The target is a GAF domain-containing protein, and the sequence used here may cover only one of its domains.

Target sequence: MSSQFESFDDVCASARETVGVRLFTASVIADEGSSMARIYTTHPEVYPIGGKKTLSGDTNPVWLEQVLIGQQPFLGADIEAVRAFFFDSGTIESLGCGAIVNVPVVSGGRTIGSMNFLAPEGSYDQSSVDAAVVVAGRSVQLLEAALAATS

The site combines a helical patch (L64, E65, L68 and I69) with strand residues (I29, S34, T54 and R110 to I112) and loops (D31 to G33, L55, S56 and Q71). The binder is a helical minibinder of 67 residues.

Starting sequence: MILFYLLVDAFKKLKNGKISYEEFKEEMEKIKKENPEMSDKMEAFYDLLMKRGEEIAKELEERRKRR

Co-folded model of the target and the binder:
């Protein structure tokens, strides 16, 4: 069993060290499962805590099926991929980001949220995905607590 | 939140070939019938899964024909 991070600041520090992030956010399933709500952000002026995306309207269906339903990480390695999959790609680009890794956080076989790693175009490959999965696996208890607090 | 997981579980069974498309439709319709107070956002999610389920069923049938 991996040791669990005790704070989201510790999660973020590990994400910076082992994955490399310019922007890091975490979200939990909200609104009876119809939305994702942001509960941690490195850029609160642009991506405030409490920002929501609906699963049916604000989320690319392929991404939803792969990440939240299929419980598989997503790698968007370049700006073309970011623009194709994320409705907020303009905001992502304005922060100097052009690559993204999303990792579903799973508790008891059920997706409870996601962790989102963003960096300049070309920053990420499969080794980045593998490292992000390790960070997410150590964050399950924190996301469980955050989910309980936002319910 | 139990409603979300019920819908997702039914959808995953279809995607993994554990149930037929007809069985998926029956399960989804039963879930909707048993939860008539479903929010507008959950109904939209339900509809998205029904649409994707139909597309998956067509994809699986097309692959079977090509083999």
């Amino acid at each position: 069993m991996s040791s669990q991070f005790e704070s989201f600041d510790d999660v973020c520090a590990s994400a910076r060290e082992t994955v490399g992030v310019r922007l890091f956010t975490a979200s939990v399933i909200a609104d009876e499962g119809s939305s994702m709500a942001r509960i941690y952000t490195t850029h609160p002026e642009v991506y405030p805590i409490g920002g929501k995306k609906t699963l049916s309207g604000d989320t690319n269906p392929v991404w939803l099926e792969q990440v939240l339903i299929g419980q598989q990480p997503f790698l968007g390695a370049d700006i073309e991929a970011v623009r194709a999959f994320f409705f907020d790609s303009g905001t992502i680009e304005s922060l100097g980001c052009g690559a993204i890794v999303n990792v579903p956080v799973v508790s008891g076989g059920r997706t409870i949220g996601s962790m989102n790693f963003l960096a300049p175009e070309g920053s990420y490959d499969q080794s980045s995905v593998d490292a992000a999965v390790v960070v997410a696996g150590r964050s399950v208890q924190l996301l469980e607590a955050a989910l309980a607090a936002t319910s | 939140m139990i409603l979300f997981y019920l819908l997702v579980d039914a959808f995953k069974k279809l995607k993994n070939g554990k149930i037929s498309y007809e069985e998926f439709k029956e399960e989804m319709e039963k879930i909707k019938k048993e939860n008539p107070e479903m929010s507008d956002k959950m109904e939209a999610f339900y509809d998205l899964l029904m649409k994707r389920g139909e597309e998956i069923a067509k994809e699986l049938e097309e692959r079977r024909k090509r083999r």

All structures and outcomes described here are computed predictions, and none has been measured. Each design is made from, and compared with, the best one so far, called the parent. Replacements are always in the binder, and target residues are marked as such.

## Design 1: K41I

K41, in helix 3, rests against target T54 and is replaced by isoleucine. Relative to the parent, K41I is predicted to strongly disfavor complex formation.

The variant cannot be placed reliably on the target, so there are no new contacts to interpret. This parent may poorly tolerate a branched, uncharged side chain in place of the flexible lysine. The starting sequence remains the parent.

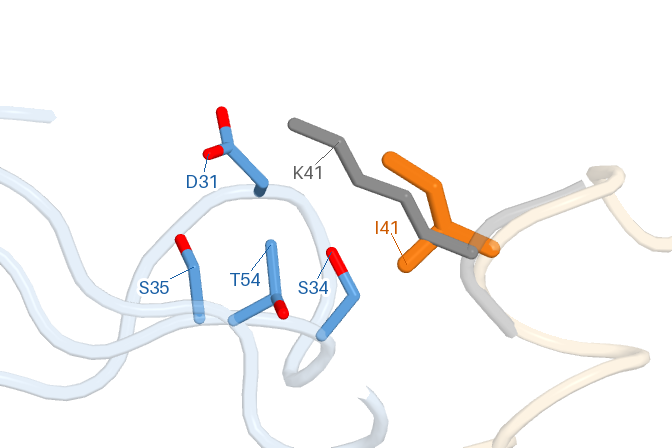
K41I near target D31, S34, S35 and T54, with the old side chain in gray, the new one in orange and target residues in blue. Only one of the repeated predictions is pictured each time, with dashes for its possible hydrogen bonds; the description keeps to bonds found in a majority of the models.

## Design 2: F11V and I56Y

F11, in helix 1, lies against target E65 and I69, while I56, in helix 3, only grazes target E65. The predicted affinity with F11V and I56Y trails that of the parent.

V11 keeps target I69 but no longer reaches target E65, and Y56 makes no lasting contact. Valine probably covers less of the target helix than the ring does, although this design cannot separate the two replacements. Neither is kept.

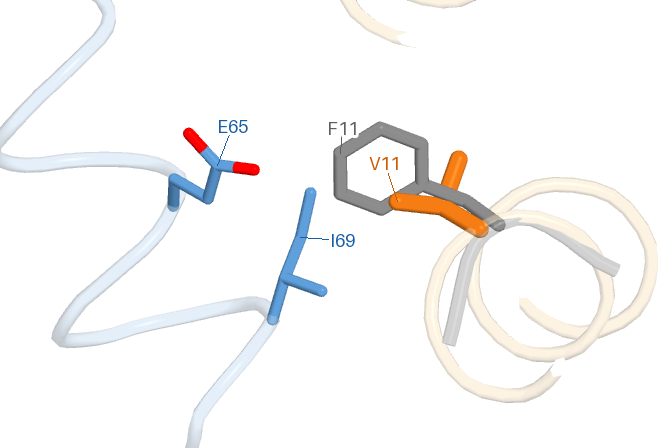
F11V beside target E65 and I69.

## Design 3: F4W and V8A

Both replacements are in helix 1, where F4 contacts target G33 and L55, and V8 contacts target I69. The pair is predicted to be strongly destabilizing for binding.

W4 keeps the old contacts and adds target I29 and L68, and A8 still meets target I69. Binder K12 gains a hydrogen bond to target Q71, but binder Y5 loses its bond to the backbone of target T111. The bulky tryptophan may shift the helix, or alanine may fill its space poorly. Both replacements are dropped.

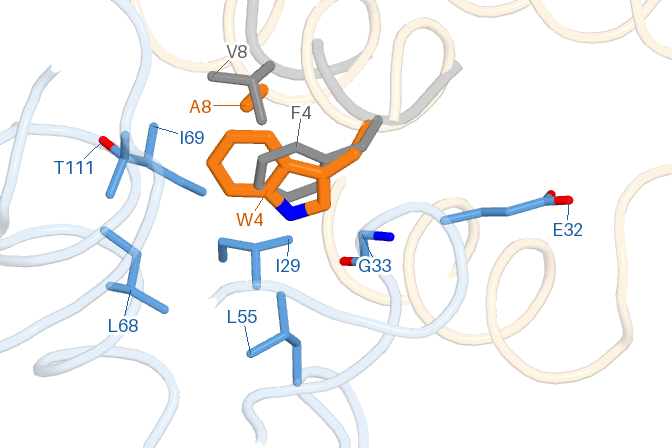
F4W and V8A among target residues including I29, G33, L55, L68, I69 and T111.

## Design 4: E22K

E22 sits in helix 2 without any persistent target contact, and lysine reverses its charge. Compared with the parent, the E22K variant is predicted to bind better.

K22 also stays clear of the target, while binder M42 gains a contact with target E32. The target is acidic overall, so a more positive binder may be favored at long range, though the contacts do not establish this. E22K is carried forward.

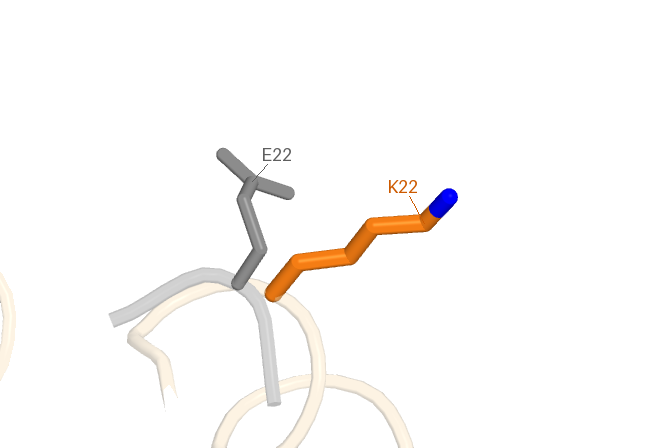
E22K, with no target residue close enough to be drawn.

## Design 5: A10V and F24Y

Neither A10 in helix 1 nor F24 in helix 2 is in regular contact with the target. Relative to the parent, A10V and F24Y together are predicted to favor complex formation.

The new side chains remain outside the interface, but binder I2 now meets target E32. Slightly larger residues may adjust how the binder's helices fit together and present its N-terminal end. Neither can be credited alone, and both join E22K in the new parent.

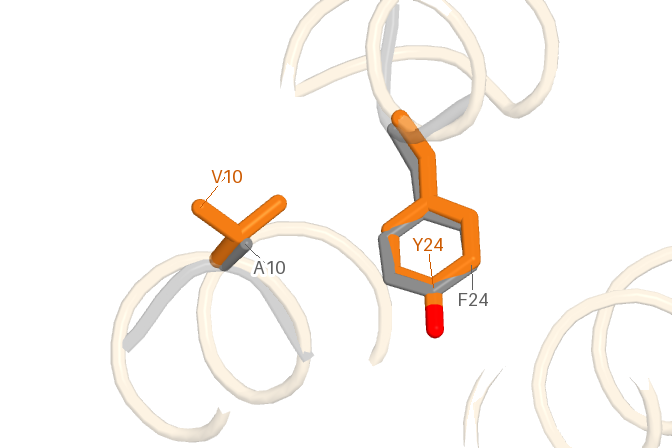
A10V and F24Y, with no target residue near enough to show.

## Design 6: V8I and K41I

Isoleucine replaces both V8, which touches target I69, and K41, which touches target T54. The computed affinity of this design falls far below that of the parent.

No dependable bound arrangement emerges, so contacts cannot explain the loss. K41I fares just as badly alone in design 1, which leaves the effect of the extra methyl group at position 8 unknown. The parent is unchanged.

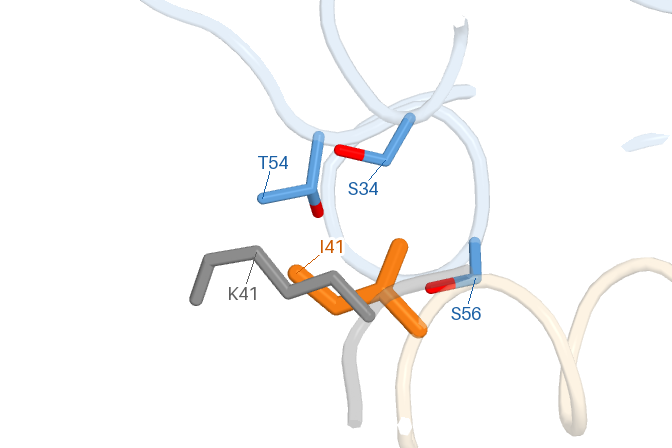
K41I beside target S34, T54 and S56.

## Design 7: K41I

K41, still against target T54, is now the only residue replaced in the parent carrying A10V, E22K and F24Y. The prediction classes K41I as strongly destabilizing for binding.

I41 contacts target S34 and T54, and a backbone hydrogen bond links it to target S56. Elsewhere, binder F4 loses its backbone hydrogen bond with target E32, binder M42 also leaves that residue, and binder F45 leaves target L55. The local gains seem to cost this parent its wider fit, and K41 stays.

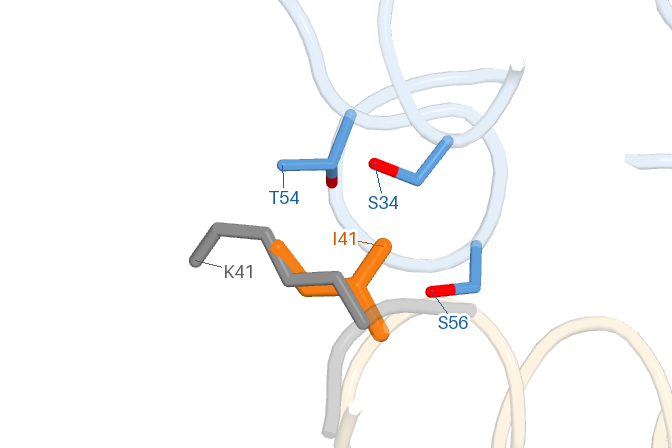
K41I with target S34, T54 and S56.

## Design 8: M42L

M42, in helix 3, lies along target E32, G33 and S34. Set against the parent, the M42L variant is expected to bind worse.

L42 only brushes target E32 and S34. Binder I2 loses its contact with target E32, binder F4 its backbone bond to that residue, and binder Y5 its packing against target T111. Leucine is hydrophobic too, but being shorter and branched, it probably cannot follow the loop as methionine does. M42 is retained.

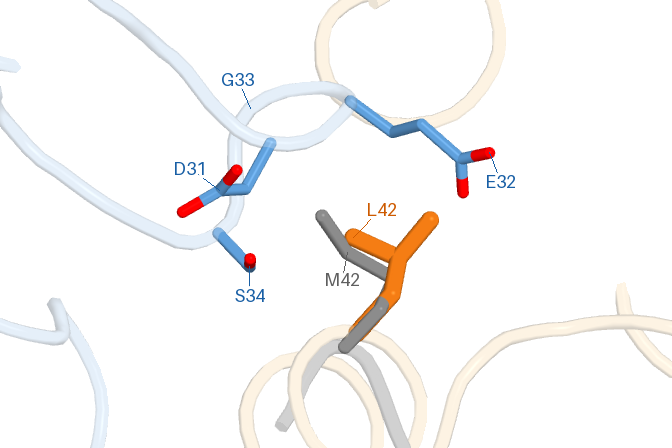
M42L beside target D31, E32, G33 and S34.

## Design 9: I2E

I2, in the N-terminal loop, touches target E32 and is replaced by glutamate. Relative to the parent, I2E is modelled as disfavoring complex formation.

E2 forms a salt bridge with target R110, while binder M1 and K41 gain target I29 and S34, respectively. However, binder F4 and K12 lose their hydrogen bonds to the target backbone, and binder Y5 no longer leans on target T111. An exposed salt bridge may not repay these losses or the cost of an acid near target E32. The replacement is dropped.

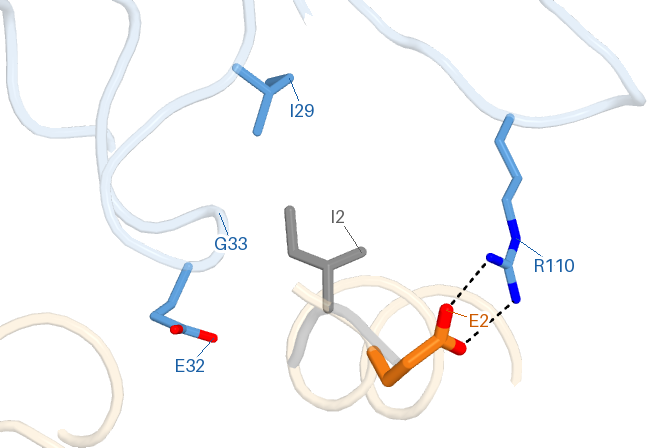
I2E among target I29, E32, G33 and R110.

## Design 10: A44G

A44, in helix 3, makes only glancing contact with target S56. The predicted affinity conferred by A44G exceeds that of the parent.

G44 touches target S56 just as lightly, so the contacts do not explain the gain. Glycine usually costs helix stability, but removing the methyl group may let helix 3 settle more easily beside this loop. A44G becomes part of the parent.

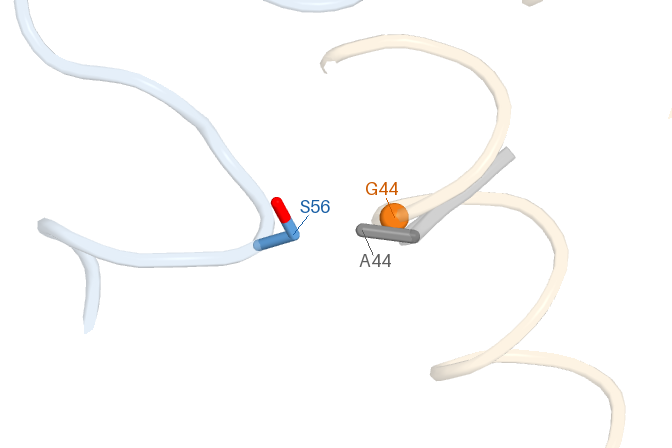
A44G next to target S56.

## Design 11: L3M and K12S

In helix 1, L3 skims target E32, while K12 rests on target I69 and hydrogen bonds to its backbone. Together, L3M and K12S are predicted to be roughly neutral for binding.

M3 remains marginal, and S12 loses the hydrogen bond and scarcely reaches target I69. The lysine's contacts therefore look dispensable, unless L3M offsets their loss. Neither replacement is adopted.

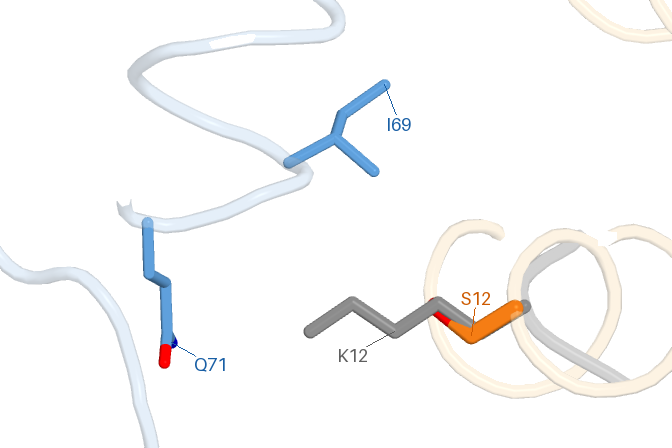
K12S beside target I69 and Q71.

## Design 12: M42L

Leucine again replaces M42, which spans target E32, G33 and S34, this time in the parent containing G44. The variant's modelled binding is judged worse than the parent's.

As before, L42 makes only faint contact with target E32 and S34. Binder M1 gains target I29, and binder F45 loses target L55. The repeat suggests that methionine's reach and flexibility matter here, and M42 stays.

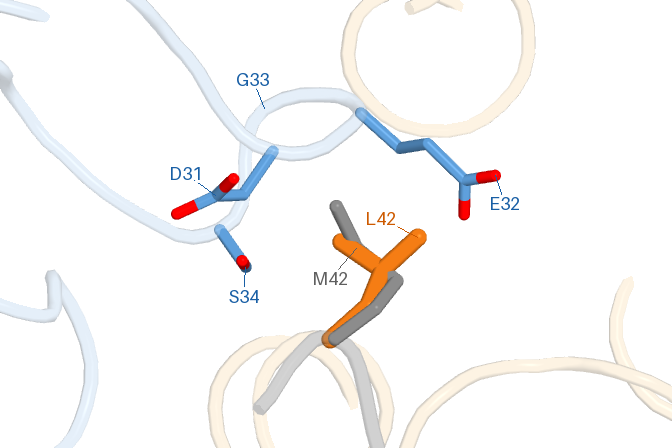
M42L with target D31, E32, G33 and S34.

## Design 13: I2E

I2, which still lies against target E32, is changed to glutamate in the G44 parent. In the prediction, I2E seems to disfavor complex formation relative to that parent.

E2 again pairs with target R110 and binder M1 gains target I29, but binder D9 loses its own salt bridge with target R110. The two acids appear to compete for the arginine, so the binder gives up the isoleucine contact for little return. I2 is retained.

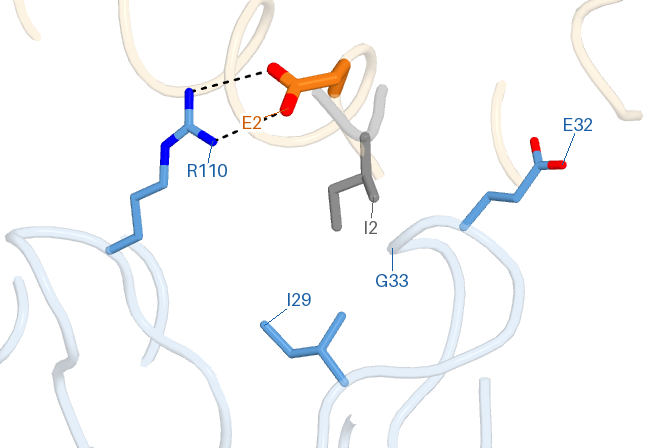
I2E near target I29, E32, G33 and R110.

## Design 14: F11V

F11, whose ring covers target E65 and I69, is replaced by valine with no accompanying change. The expected affinity with F11V trails the parent's by a wide margin.

V11 holds only target I69. Binder K12 loses its hydrogen bond to that residue, binder F45 loses contact with it, and the salt bridge from binder D9 to target R110 disappears. Binder M1 and L48 gain target I29 and P61, respectively. The ring likely both covers the target helix and keeps neighboring side chains seated. The parent keeps F11.

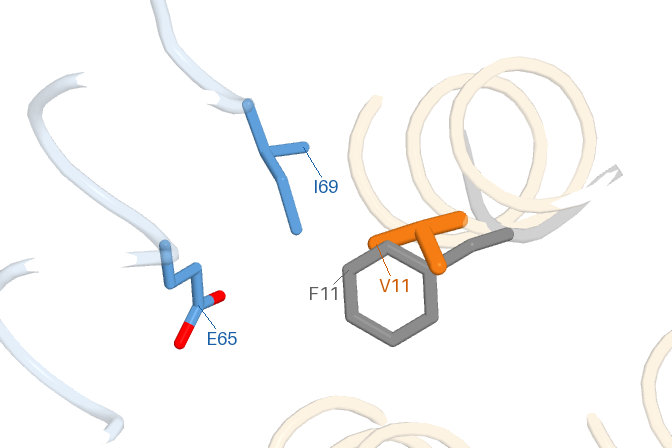
F11V with target E65 and I69.

## Design 15: K41I

K41, in contact with target T54, is changed to isoleucine in the G44 parent. The computed verdict is about neutral for binding.

As in design 7, I41 meets target S34 and T54 and has a backbone hydrogen bond to target S56. Binder M42, F45 and L48 lose target E32, L55 and L64, respectively. The parents of the two designs differ only by A44G, so glycine, about a helical turn away, may give isoleucine room that alanine denies it. With no clear gain, K41I is not adopted.

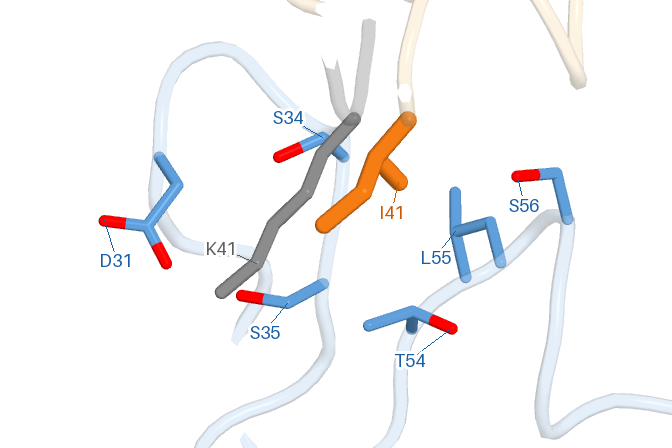
K41I among target D31, S34, S35, T54, L55 and S56.

## Design 16: K25Q

K25, in helix 2, has no sustained contact with the target. Compared with the parent, the K25Q variant is predicted to bind about equally well.

Q25 is also away from the interface. Losing this positive charge has little effect, which cautions against explaining E22K by net charge alone. The parent stands.

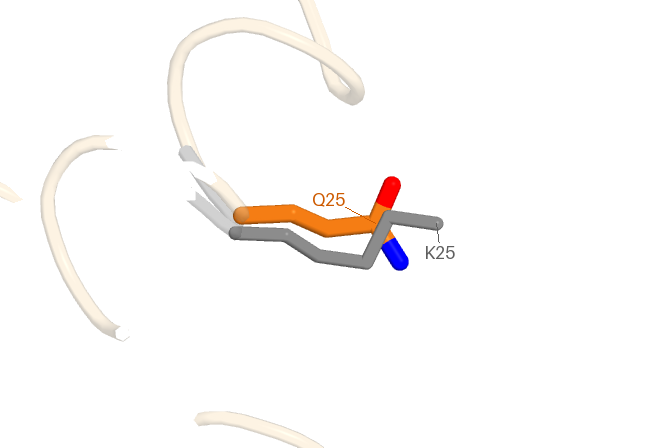
K25Q, with no target residue within drawing range.

## Design 17: K58R

K58, in helix 3, does not steadily engage the target. Relative to the parent, K58R is predicted to leave complex formation essentially unaffected.

R58 keeps the positive charge and finds no target partner, which probably accounts for the result. It is not carried forward.

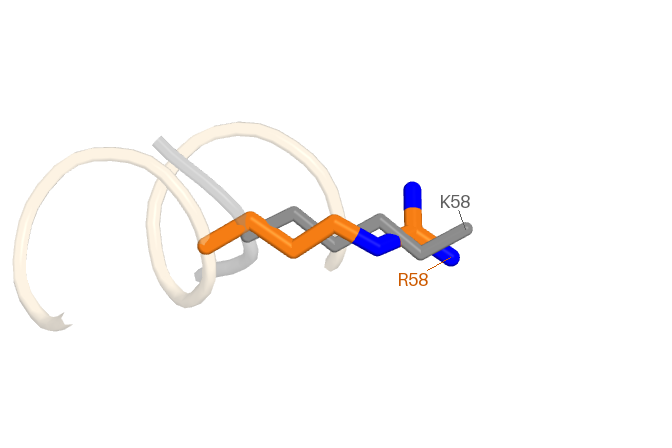
K58R, with no target residue close enough to appear.

## Design 18: M38S

M38, in the loop before helix 3, has no consistent target contact. The modelled affinity with M38S roughly equals that of the parent.

S38 likewise stays off the target, suggesting that this position does not need a large hydrophobic side chain. The parent is retained.

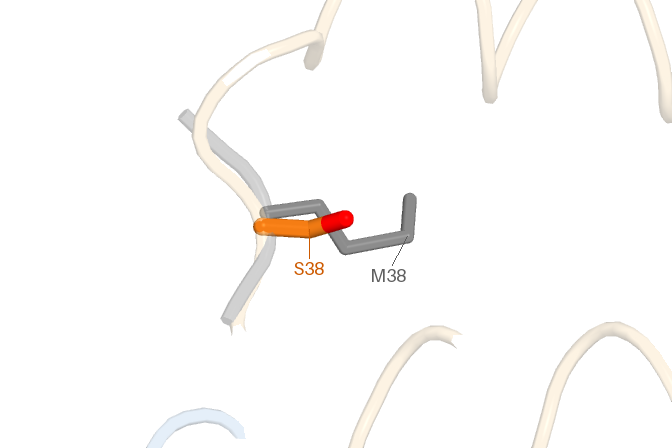
M38S, with no target residue near enough to be drawn.

## The resulting binder

Design 10 is the best overall. It carries A10V, E22K, F24Y and A44G, and is predicted to bind far better than the starting sequence, with a confidently modelled interface.

Final sequence: MILFYLLVDVFKKLKNGKISYKEYKEEMEKIKKENPEMSDKMEGFYDLLMKRGEEIAKELEERRKRR

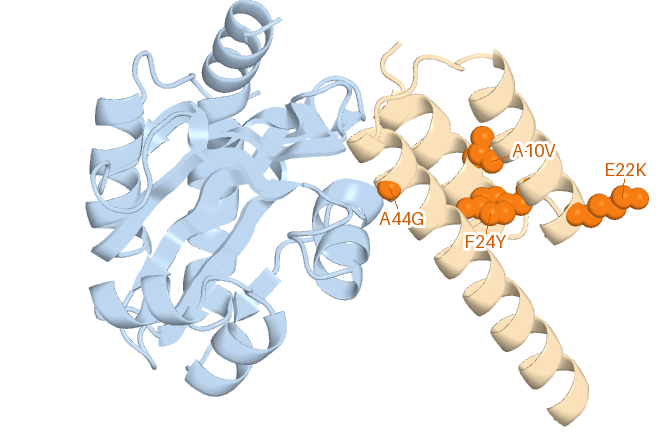
The whole final complex, with the target in pale blue, the binder in pale orange and the side chains that differ from the start as orange spheres.

## What the predictions favor

The predictions favor a hydrophobic face, formed by helices 1 and 3, over target L55, L64 and I69. Binder F4, V8, F11, F45 and L48 supply it, while I2 and M42 lie along the loop around target E32. Single replacements support a large ring over valine at position 11, flexible methionine over leucine at 42, and isoleucine over glutamate at 2.

Polar contacts surround this face. Binder K15 and R52 pair with target E65, and binder D9 with target R110. The backbone of binder F4 bonds to that of target E32, and binder Y5 bonds to the backbone of target T111. These roles, like those of binder F45 and L48, are read from the modelled structure without a direct test.

The predicted gains all come from outside the interface or at its edge: lysine at 22, valine at 10 together with tyrosine at 24, and glycine at 44. Positions 3, 12, 25, 38 and 58 tolerate the replacements tried. The predictions argue against F11V, M42L, I2E and the pairing of F4W with V8A, and against isoleucine at 41 unless G44 is present. Overall, they favor preserving the fit of both helices over adding a local contact that disturbs it.